Nanobody mutations against a Flavobacteriaceae TIGR02453 family protein

The starting design was a 122-residue nanobody (VHH), modelled against a helical face and the N-terminal strand of a TIGR02453 family protein from Flavobacteriaceae. All structures and mutation effects described here came from computation, not from experiment.

Target sequence: MAGGFFEPNKEDLFRIRKEFEIDASEIRKILNEKEFKKTFGNLLQTNAVKSAPKGFDKDHENIDLIKLKSFVVKRSYTNEEVLSEDFAETLVQHYKQLRLFFDYMSSVLTTDLNGVSLLDDL

Starting design: QVQLVESGGGLVQAGGSLRLSCAASGRTDSILLMGWFRQAPGKERDIVAAIDRDFFIFYYADSVKGRFTISRDNAKNTVYLQMNSLKPEDTAVYYCNAFPDFDEDDDDGQSWGQGTQVTVSS

This is the structural model for those sequences.
Amino acid sequence: MAGGFFEPNKEDLFRIRKEFEIDASEIRKILNEKEFKKTFGNLLQTNAVKSAPKGFDKDHENIDLIKLKSFVVKRSYTNEEVLSEDFAETLVQHYKQLRLFFDYMSSVLTTDLNGVSLLDDL
Amino acid sequence: QVQLVESGGGLVQAGGSLRLSCAASGRTDSILLMGWFRQAPGKERDIVAAIDRDFFIFYYADSVKGRFTISRDNAKNTVYLQMNSLKPEDTAVYYCNAFPDFDEDDDDGQSWGQGTQVTVSS
């Protein structure tokens, strides 16, 4: 199972990076939650800038998040897990965990830096 | 109550392509994932692929990765499976499936279509 933001557009990527520059505590809390980390491990590191994006400090404390161009987690399943009678239920449980990550990232993209909804008045 | 109707199956030569469709109707709001299972003669139903309503969370079986693509059209409540580079071992009845929240008290379990036959000749 995989999910997240594979190739956010330029505007969305900038908004995500600004959020993590200002405050990454909520995303780190989600990613380091015990069951989430057990299921999905860490964000994929395969799509990142080498040092820092334009307009961001390469020495920023959250540069590990800011340098990413995608925000994706993945879980591979063993043949034993796939053949389990409970595999469909397992997938739904893992989907619900991944949904929390997706919902947080979606809230970032639908609000301004003060947390005010971008959708309410449109 | 969810009704699922599959179409697009048939006979195809190895290396060929097919596109399966699944139209959903009824109480679609409670569906967490939609996807495809397949059942070869004398075998159990196996999960092939699944996708969420926002297209950010998906599952593929290892045997179909890179060959099959699941997609969804929410305006039509329809899920698609694009099957490329088909092999004789892909021969099966393909079932559309809706995954509920298994934790709900009134959960009826997974919803299934009638199935569509895919036959891949060598």

Residues are numbered sequentially along each chain, not by an antibody scheme. The binder's CDR2 made backbone hydrogen bonds to target Ala2 and Gly4 and salt bridges to target Arg99. CDR1 rested on target Tyr95 and Lys96, and framework Ile47 on target Phe87 and Leu91. CDR3 covered target Ala88, Glu89 and Val92 and paired its Asp101 and Asp103 with target Lys96. Each step was made on, and compared with, the best design so far, called the baseline.

1. D54E lengthened a CDR2 aspartate that formed a salt bridge with target Arg99 and touched target Phe102. The mutation left the design an about equally good predicted binder, and the baseline stayed. Glu54 kept the bridge but lost the Phe102 contact, suggesting that the charge mattered more than the exact reach.

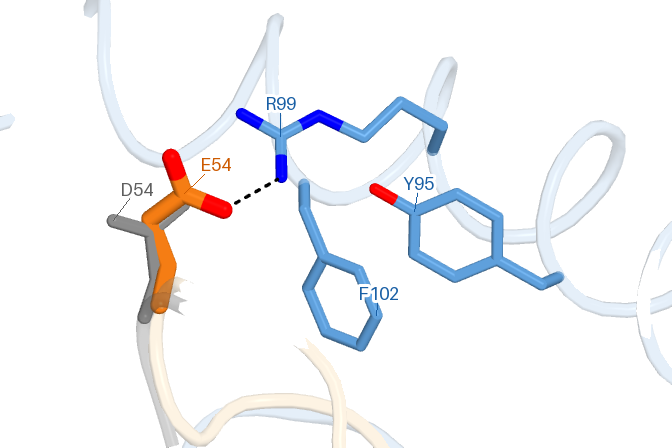
D54E beside target Tyr95, Arg99 and Phe102, with the old side chain gray, the new one orange and target residues blue. Dashes in these pictures mark polar contacts in a single prediction; the text counts only contacts that most of the models share.

2. L33Y put an aromatic ring in place of a CDR1 leucine that lay against target Tyr95. The computed verdict was strongly detrimental. The variant could not be placed reliably on the target, possibly because tyrosine was too bulky for the space.

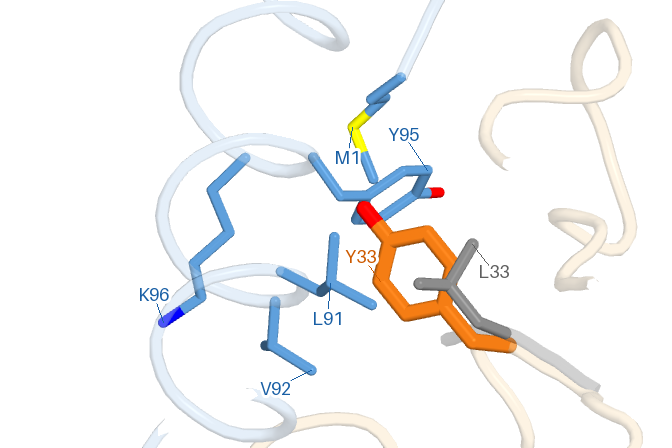
L33Y laid onto the earlier pose, near target Leu91, Val92 and Tyr95.

3. F99T+F102W changed two CDR3 rings: binder Phe99 touched target Ala88 and Val92, and binder Phe102 touched both of those and Glu89. The prediction: a much worse binder. No dependable binding geometry emerged. Lost nonpolar surface at position 99 or added bulk at 102 could have been responsible.

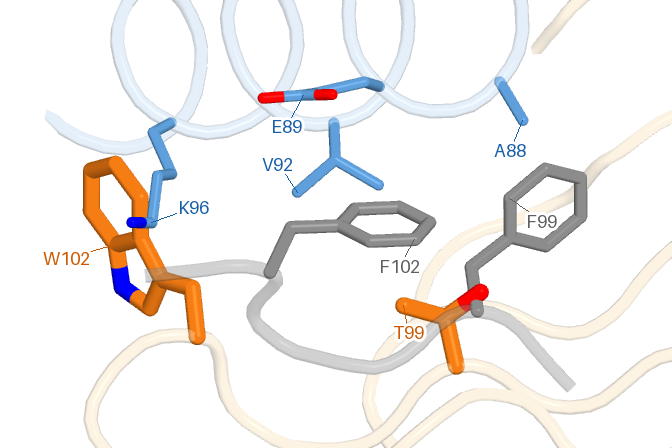
F99T+F102W laid onto the earlier pose, near target Ala88, Glu89, Val92 and Lys96.

4. F56L replaced a CDR2 phenylalanine that contacted target Phe5 and Phe102 and made a backbone hydrogen bond to Gly4. It left predicted binding about the same and was not carried forward. Leu56 kept that bond and lay against target Gly4, Tyr95, Leu98, Arg99 and Phe102. Elsewhere, binder Leu33 gained target Leu91 and Val92, while binder Asp52 lost its salt bridge. A ring therefore seemed dispensable here.

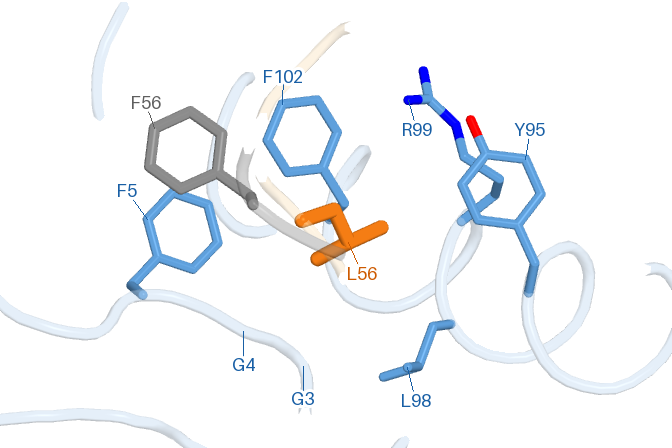
F56L among target Gly4, Phe5, Tyr95, Leu98, Arg99 and Phe102.

5. F58Y added a hydroxyl to a CDR2 residue that touched target Ala2 and Phe6 and paired with the Ala2 backbone. The modelled effect was severely detrimental, with no trustworthy pose. The hydroxyl may have had no room or no hydrogen-bond partner in these nonpolar surroundings.

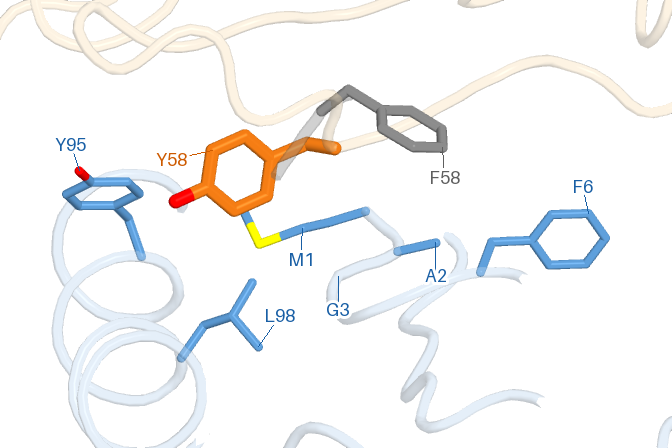
F58Y beside target Met1, Ala2, Gly3 and Phe6.

6. L33P put proline in place of the CDR1 leucine next to target Tyr95. The prediction: a far worse binder. The model found no convincing placement. Proline is shorter than leucine and restricts the backbone, so it may have disturbed both the packing and the local fold.

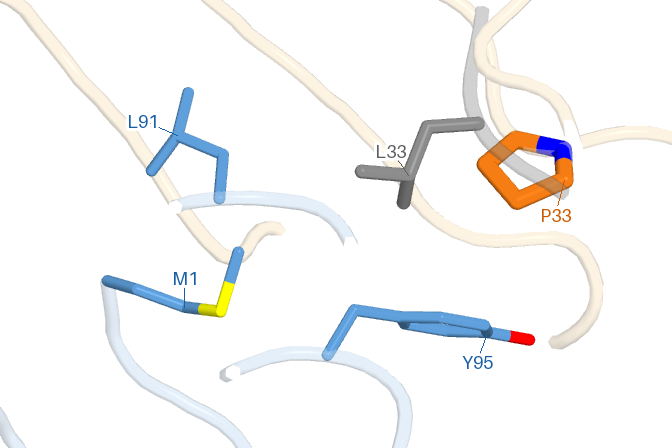
L33P overlaid on the earlier pose, with target Met1, Leu91 and Tyr95.

7. L33R swapped the same leucine, on target Tyr95, for a long, positive side chain. It left the design a much weaker predicted binder, without a reliable pose. A charge was probably ill suited to this largely hydrophobic patch, which also lay near target Lys96.

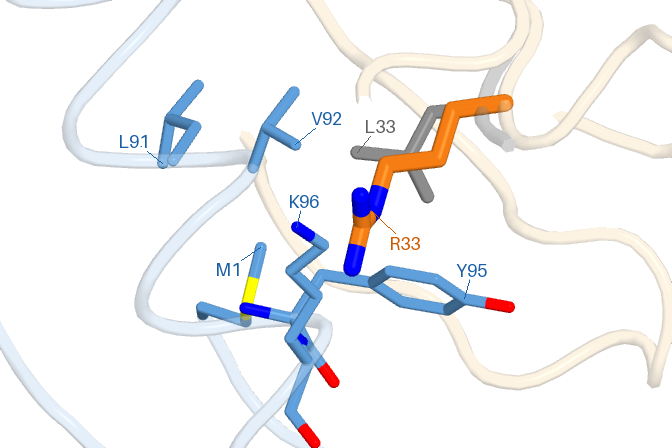
L33R overlaid on the earlier pose, with target Leu91, Val92, Tyr95 and Lys96.

8. D52H replaced a CDR2 aspartate that touched target Tyr95 and formed a salt bridge with Arg99. The computed verdict was detrimental. His52 stayed against Tyr95 and hydrogen-bonded to it, but neither it nor binder Asp54 now bridged to Arg99. New packing by binder Leu33 and Phe55 apparently did not make up for leaving that arginine without an acidic partner.

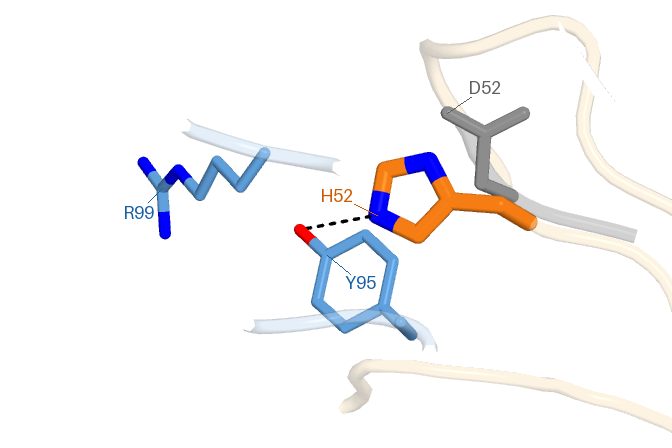
D52H beside target Tyr95 and Arg99.

9. F56K introduced lysine where the binder's phenylalanine met target Phe5 and Phe102 and bonded to the Gly4 backbone. The prediction: a much worse binder, with no well-defined complex. Since leucine had been tolerated, the likely problem was a positive charge among nonpolar groups, rather than loss of the ring.

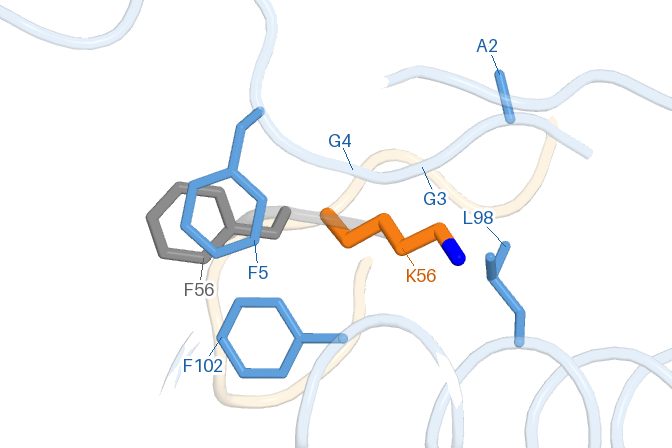
F56K laid onto the earlier pose, near target Gly4, Phe5, Leu98 and Phe102.

10. F99H gave a smaller, polar ring to the CDR3 position covering target Ala88 and Val92. It left the design far weaker in predicted binding, and its placement was uncertain. Those two target side chains offer no hydrogen bonds, which probably made histidine costly to bury.

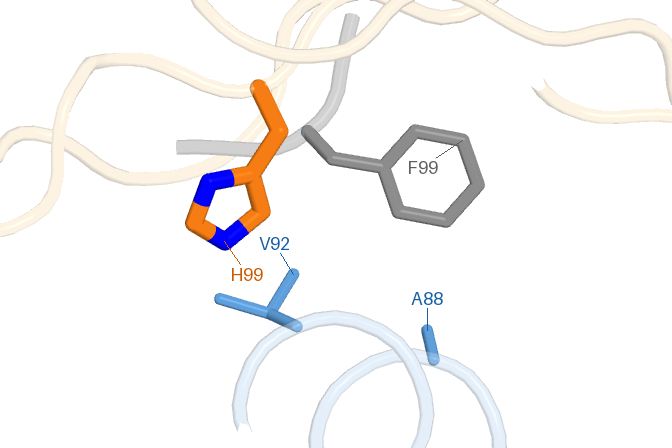
F99H laid onto the earlier pose, near target Ala88 and Val92.

11. F99I replaced the same ring, over target Ala88 and Val92, with a branched aliphatic side chain. The computed verdict was beneficial, and the variant became the baseline. Ile99 touched only Ala88, but the pose shifted: binder Leu32 and Leu33 reached target Val92, and binder Phe37 met target Phe87. CDR2 gave up some contacts, including the backbone bond to target Gly4. The gain may have come from this reseating more than from the isoleucine's own packing.

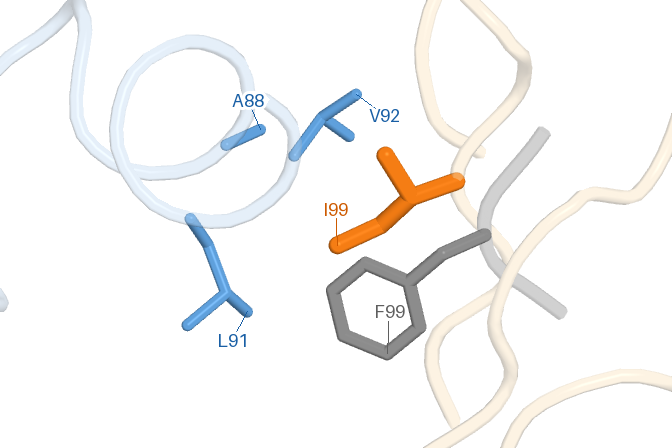
F99I beside target Ala88, Leu91 and Val92.

12. Y59N+D101T altered a CDR2 tyrosine that rested on target Met1 and Tyr77 and a CDR3 aspartate paired with target Lys96. The prediction: a far worse binder. No credible pose remained. Aromatic packing and a charge pair were removed together, so either loss, or both, could have mattered.

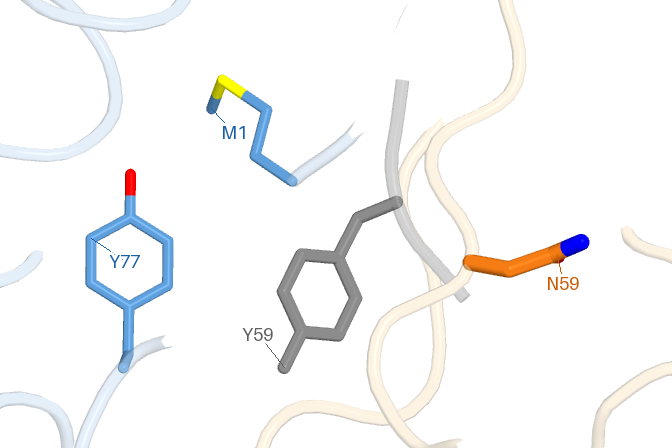
Y59N overlaid on the earlier pose, with target Met1 and Tyr77.

13. L32I moved the branch point of a CDR1 side chain that contacted target Val92 and Tyr95. It left the design a much weaker predicted binder. Ile32 touched the same two residues, so the contacts did not explain the drop.

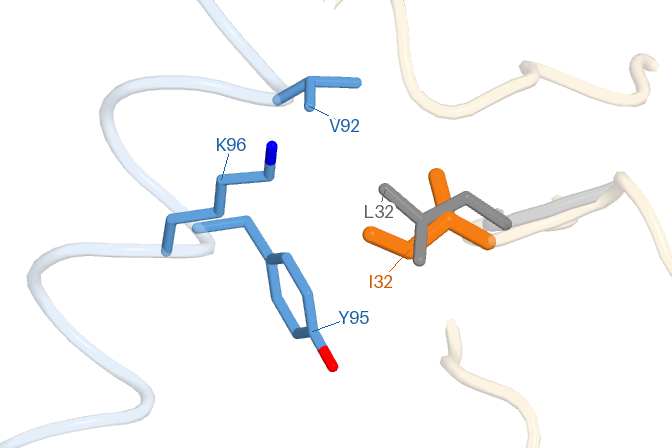
L32I beside target Val92, Tyr95 and Lys96.

14. I57F+F102Y changed CDR2 Ile57, which in this baseline only grazed target Ala2, and CDR3 Phe102, which covered target Ala88, Glu89 and Val92. The modelled effect was beneficial, and both mutations joined F99I in the baseline. In a shifted pose, Phe57 nestled among target Met1, Leu91, His94 and Tyr95, while Tyr102 touched only Glu89. Binder Leu33, Ile47 and Asp54 gained contacts, and Leu32, Phe37 and Glu44 lost some. The new ring plausibly filled space between the target's strand and helix, although neither mutation was tested alone.

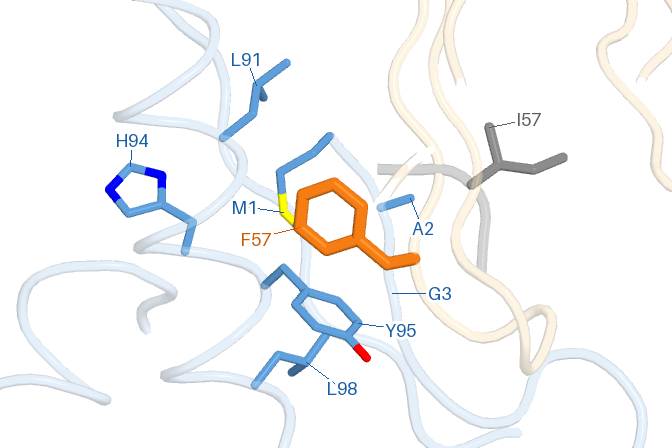
I57F with the old binder laid onto the new pose, among target Met1, Leu91, His94 and Tyr95.

15. F57I+F58M replaced neighbouring CDR2 rings, the first against target Met1, Leu91, His94 and Tyr95, the second against target Phe6 with a backbone bond to Ala2. The prediction: a much worse binder. Ile57 touched target Met1, Gly3 and Tyr95 but missed Leu91 and His94, and Met58 kept the backbone bond but lost Phe6. Binder Leu33 and Ile47 also lost helix contacts. Backbone pairing seemed insufficient without the aromatic packing, though each mutation's share was unclear.

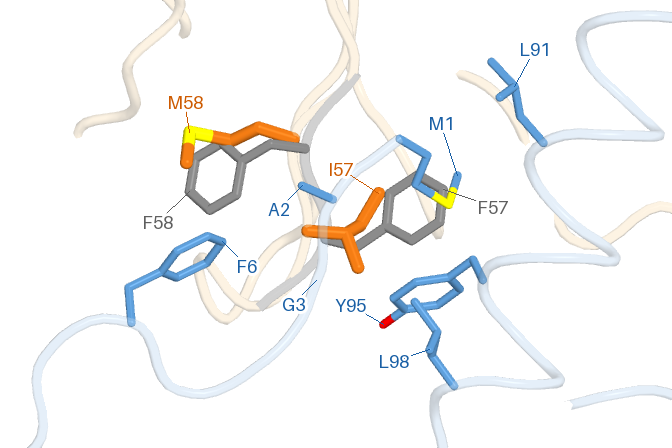
F57I+F58M among target Met1, Ala2, Gly3, Phe6, Leu91 and Tyr95.

16. L32W placed tryptophan at a CDR1 position that now touched just target Tyr95. It left the design far weaker in the prediction, with no reliable placement. Taken with the isoleucine result, this suggested that the site depended on leucine's shape and not simply on hydrophobicity.

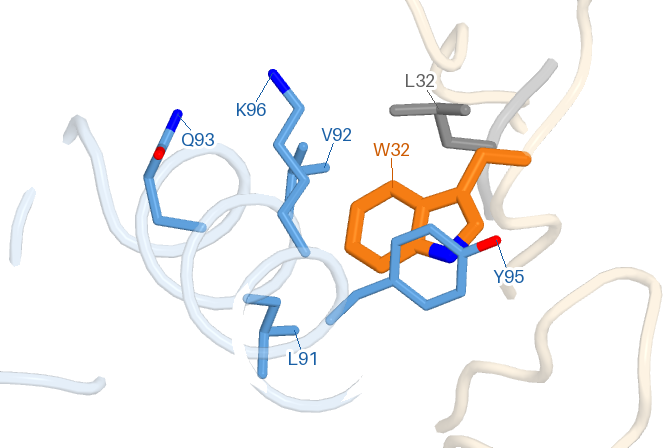
L32W laid onto the earlier pose, near target Val92, Tyr95 and Lys96.

17. I99F returned the original ring to the CDR3 position where isoleucine touched only target Ala88. The computed verdict was beneficial, and the variant became the baseline. Phe99 spanned target Ala88, Leu91 and Val92, while binder Leu33 let go of Leu91. This reversed the preference seen in step 11, probably because I57F+F102Y had changed how the binder sat on the helix.

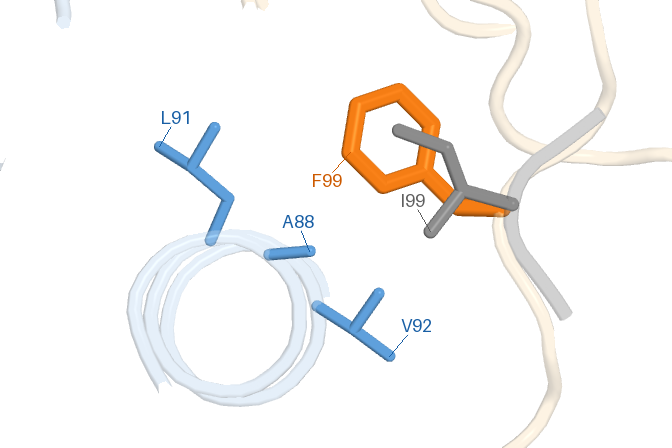
I99F beside target Ala88, Leu91 and Val92.

18. L33R was made on this baseline, in which the binder's leucine lay against target Val92. The prediction: a far worse binder. As in step 7, no dependable pose was found, consistent with a poor site for a long, charged side chain in either background.

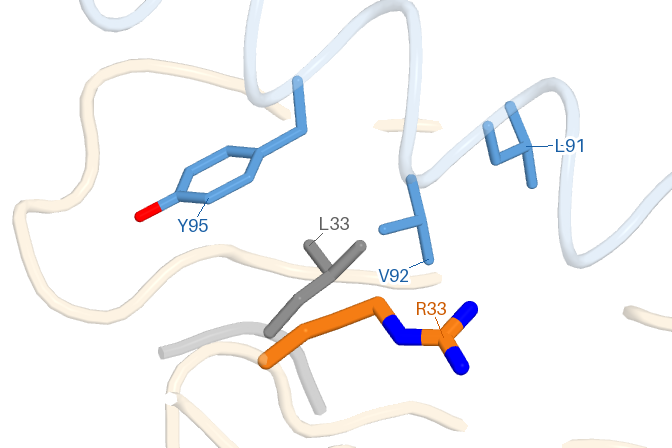
L33R overlaid on the earlier pose, with target Leu91, Val92 and Tyr95.

The best design overall came from step 17 and differed from the start only by I57F+F102Y. It was predicted to bind far better than the starting design, and its interface was modelled with confidence.

Final design: QVQLVESGGGLVQAGGSLRLSCAASGRTDSILLMGWFRQAPGKERDIVAAIDRDFFFFYYADSVKGRFTISRDNAKNTVYLQMNSLKPEDTAVYYCNAFPDYDEDDDDGQSWGQGTQVTVSS

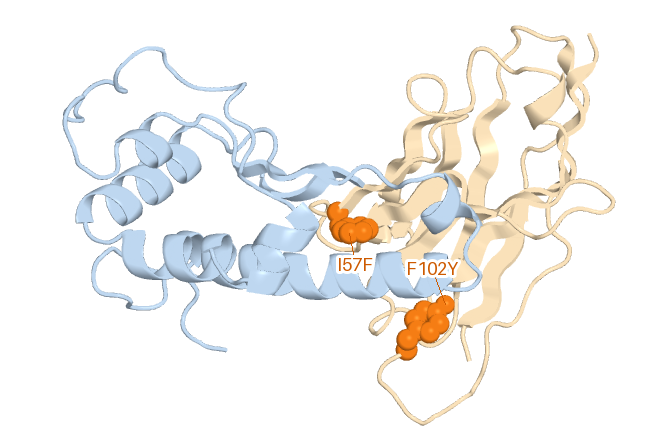
The final complex, with the target pale blue, the binder pale orange and the I57F+F102Y side chains as orange spheres.

The predictions favored a binder whose CDR2 paired with the target's N-terminal strand through the backbone of positions 56 and 58 and packed large hydrophobic side chains around it. That meant Phe or Leu at 56 and, in the best design, Phe57, Phe58 and Tyr59. Along the target helix from Phe87 to Tyr95, they favored leucines at binder positions 32 and 33, alongside framework Ile47, and a nonpolar residue at 99, where the choice of Phe or Ile depended on the rest of the design. Binder Tyr102, favored together with Phe57, finally covered target Ala88, Glu89 and Val92. Acidic side chains met the target's positive charges, with Asp or Glu at binder position 54 facing Arg99, and binder Asp101 and Asp103 facing Lys96.

The predictions disfavored charged or polar groups at binder positions 33, 56, 58 and 99, even a single added hydroxyl at 58. They also went against reshaping either CDR1 leucine, leaving target Arg99 without a salt bridge, and the paired mutations that removed rings from binder positions 57 to 59.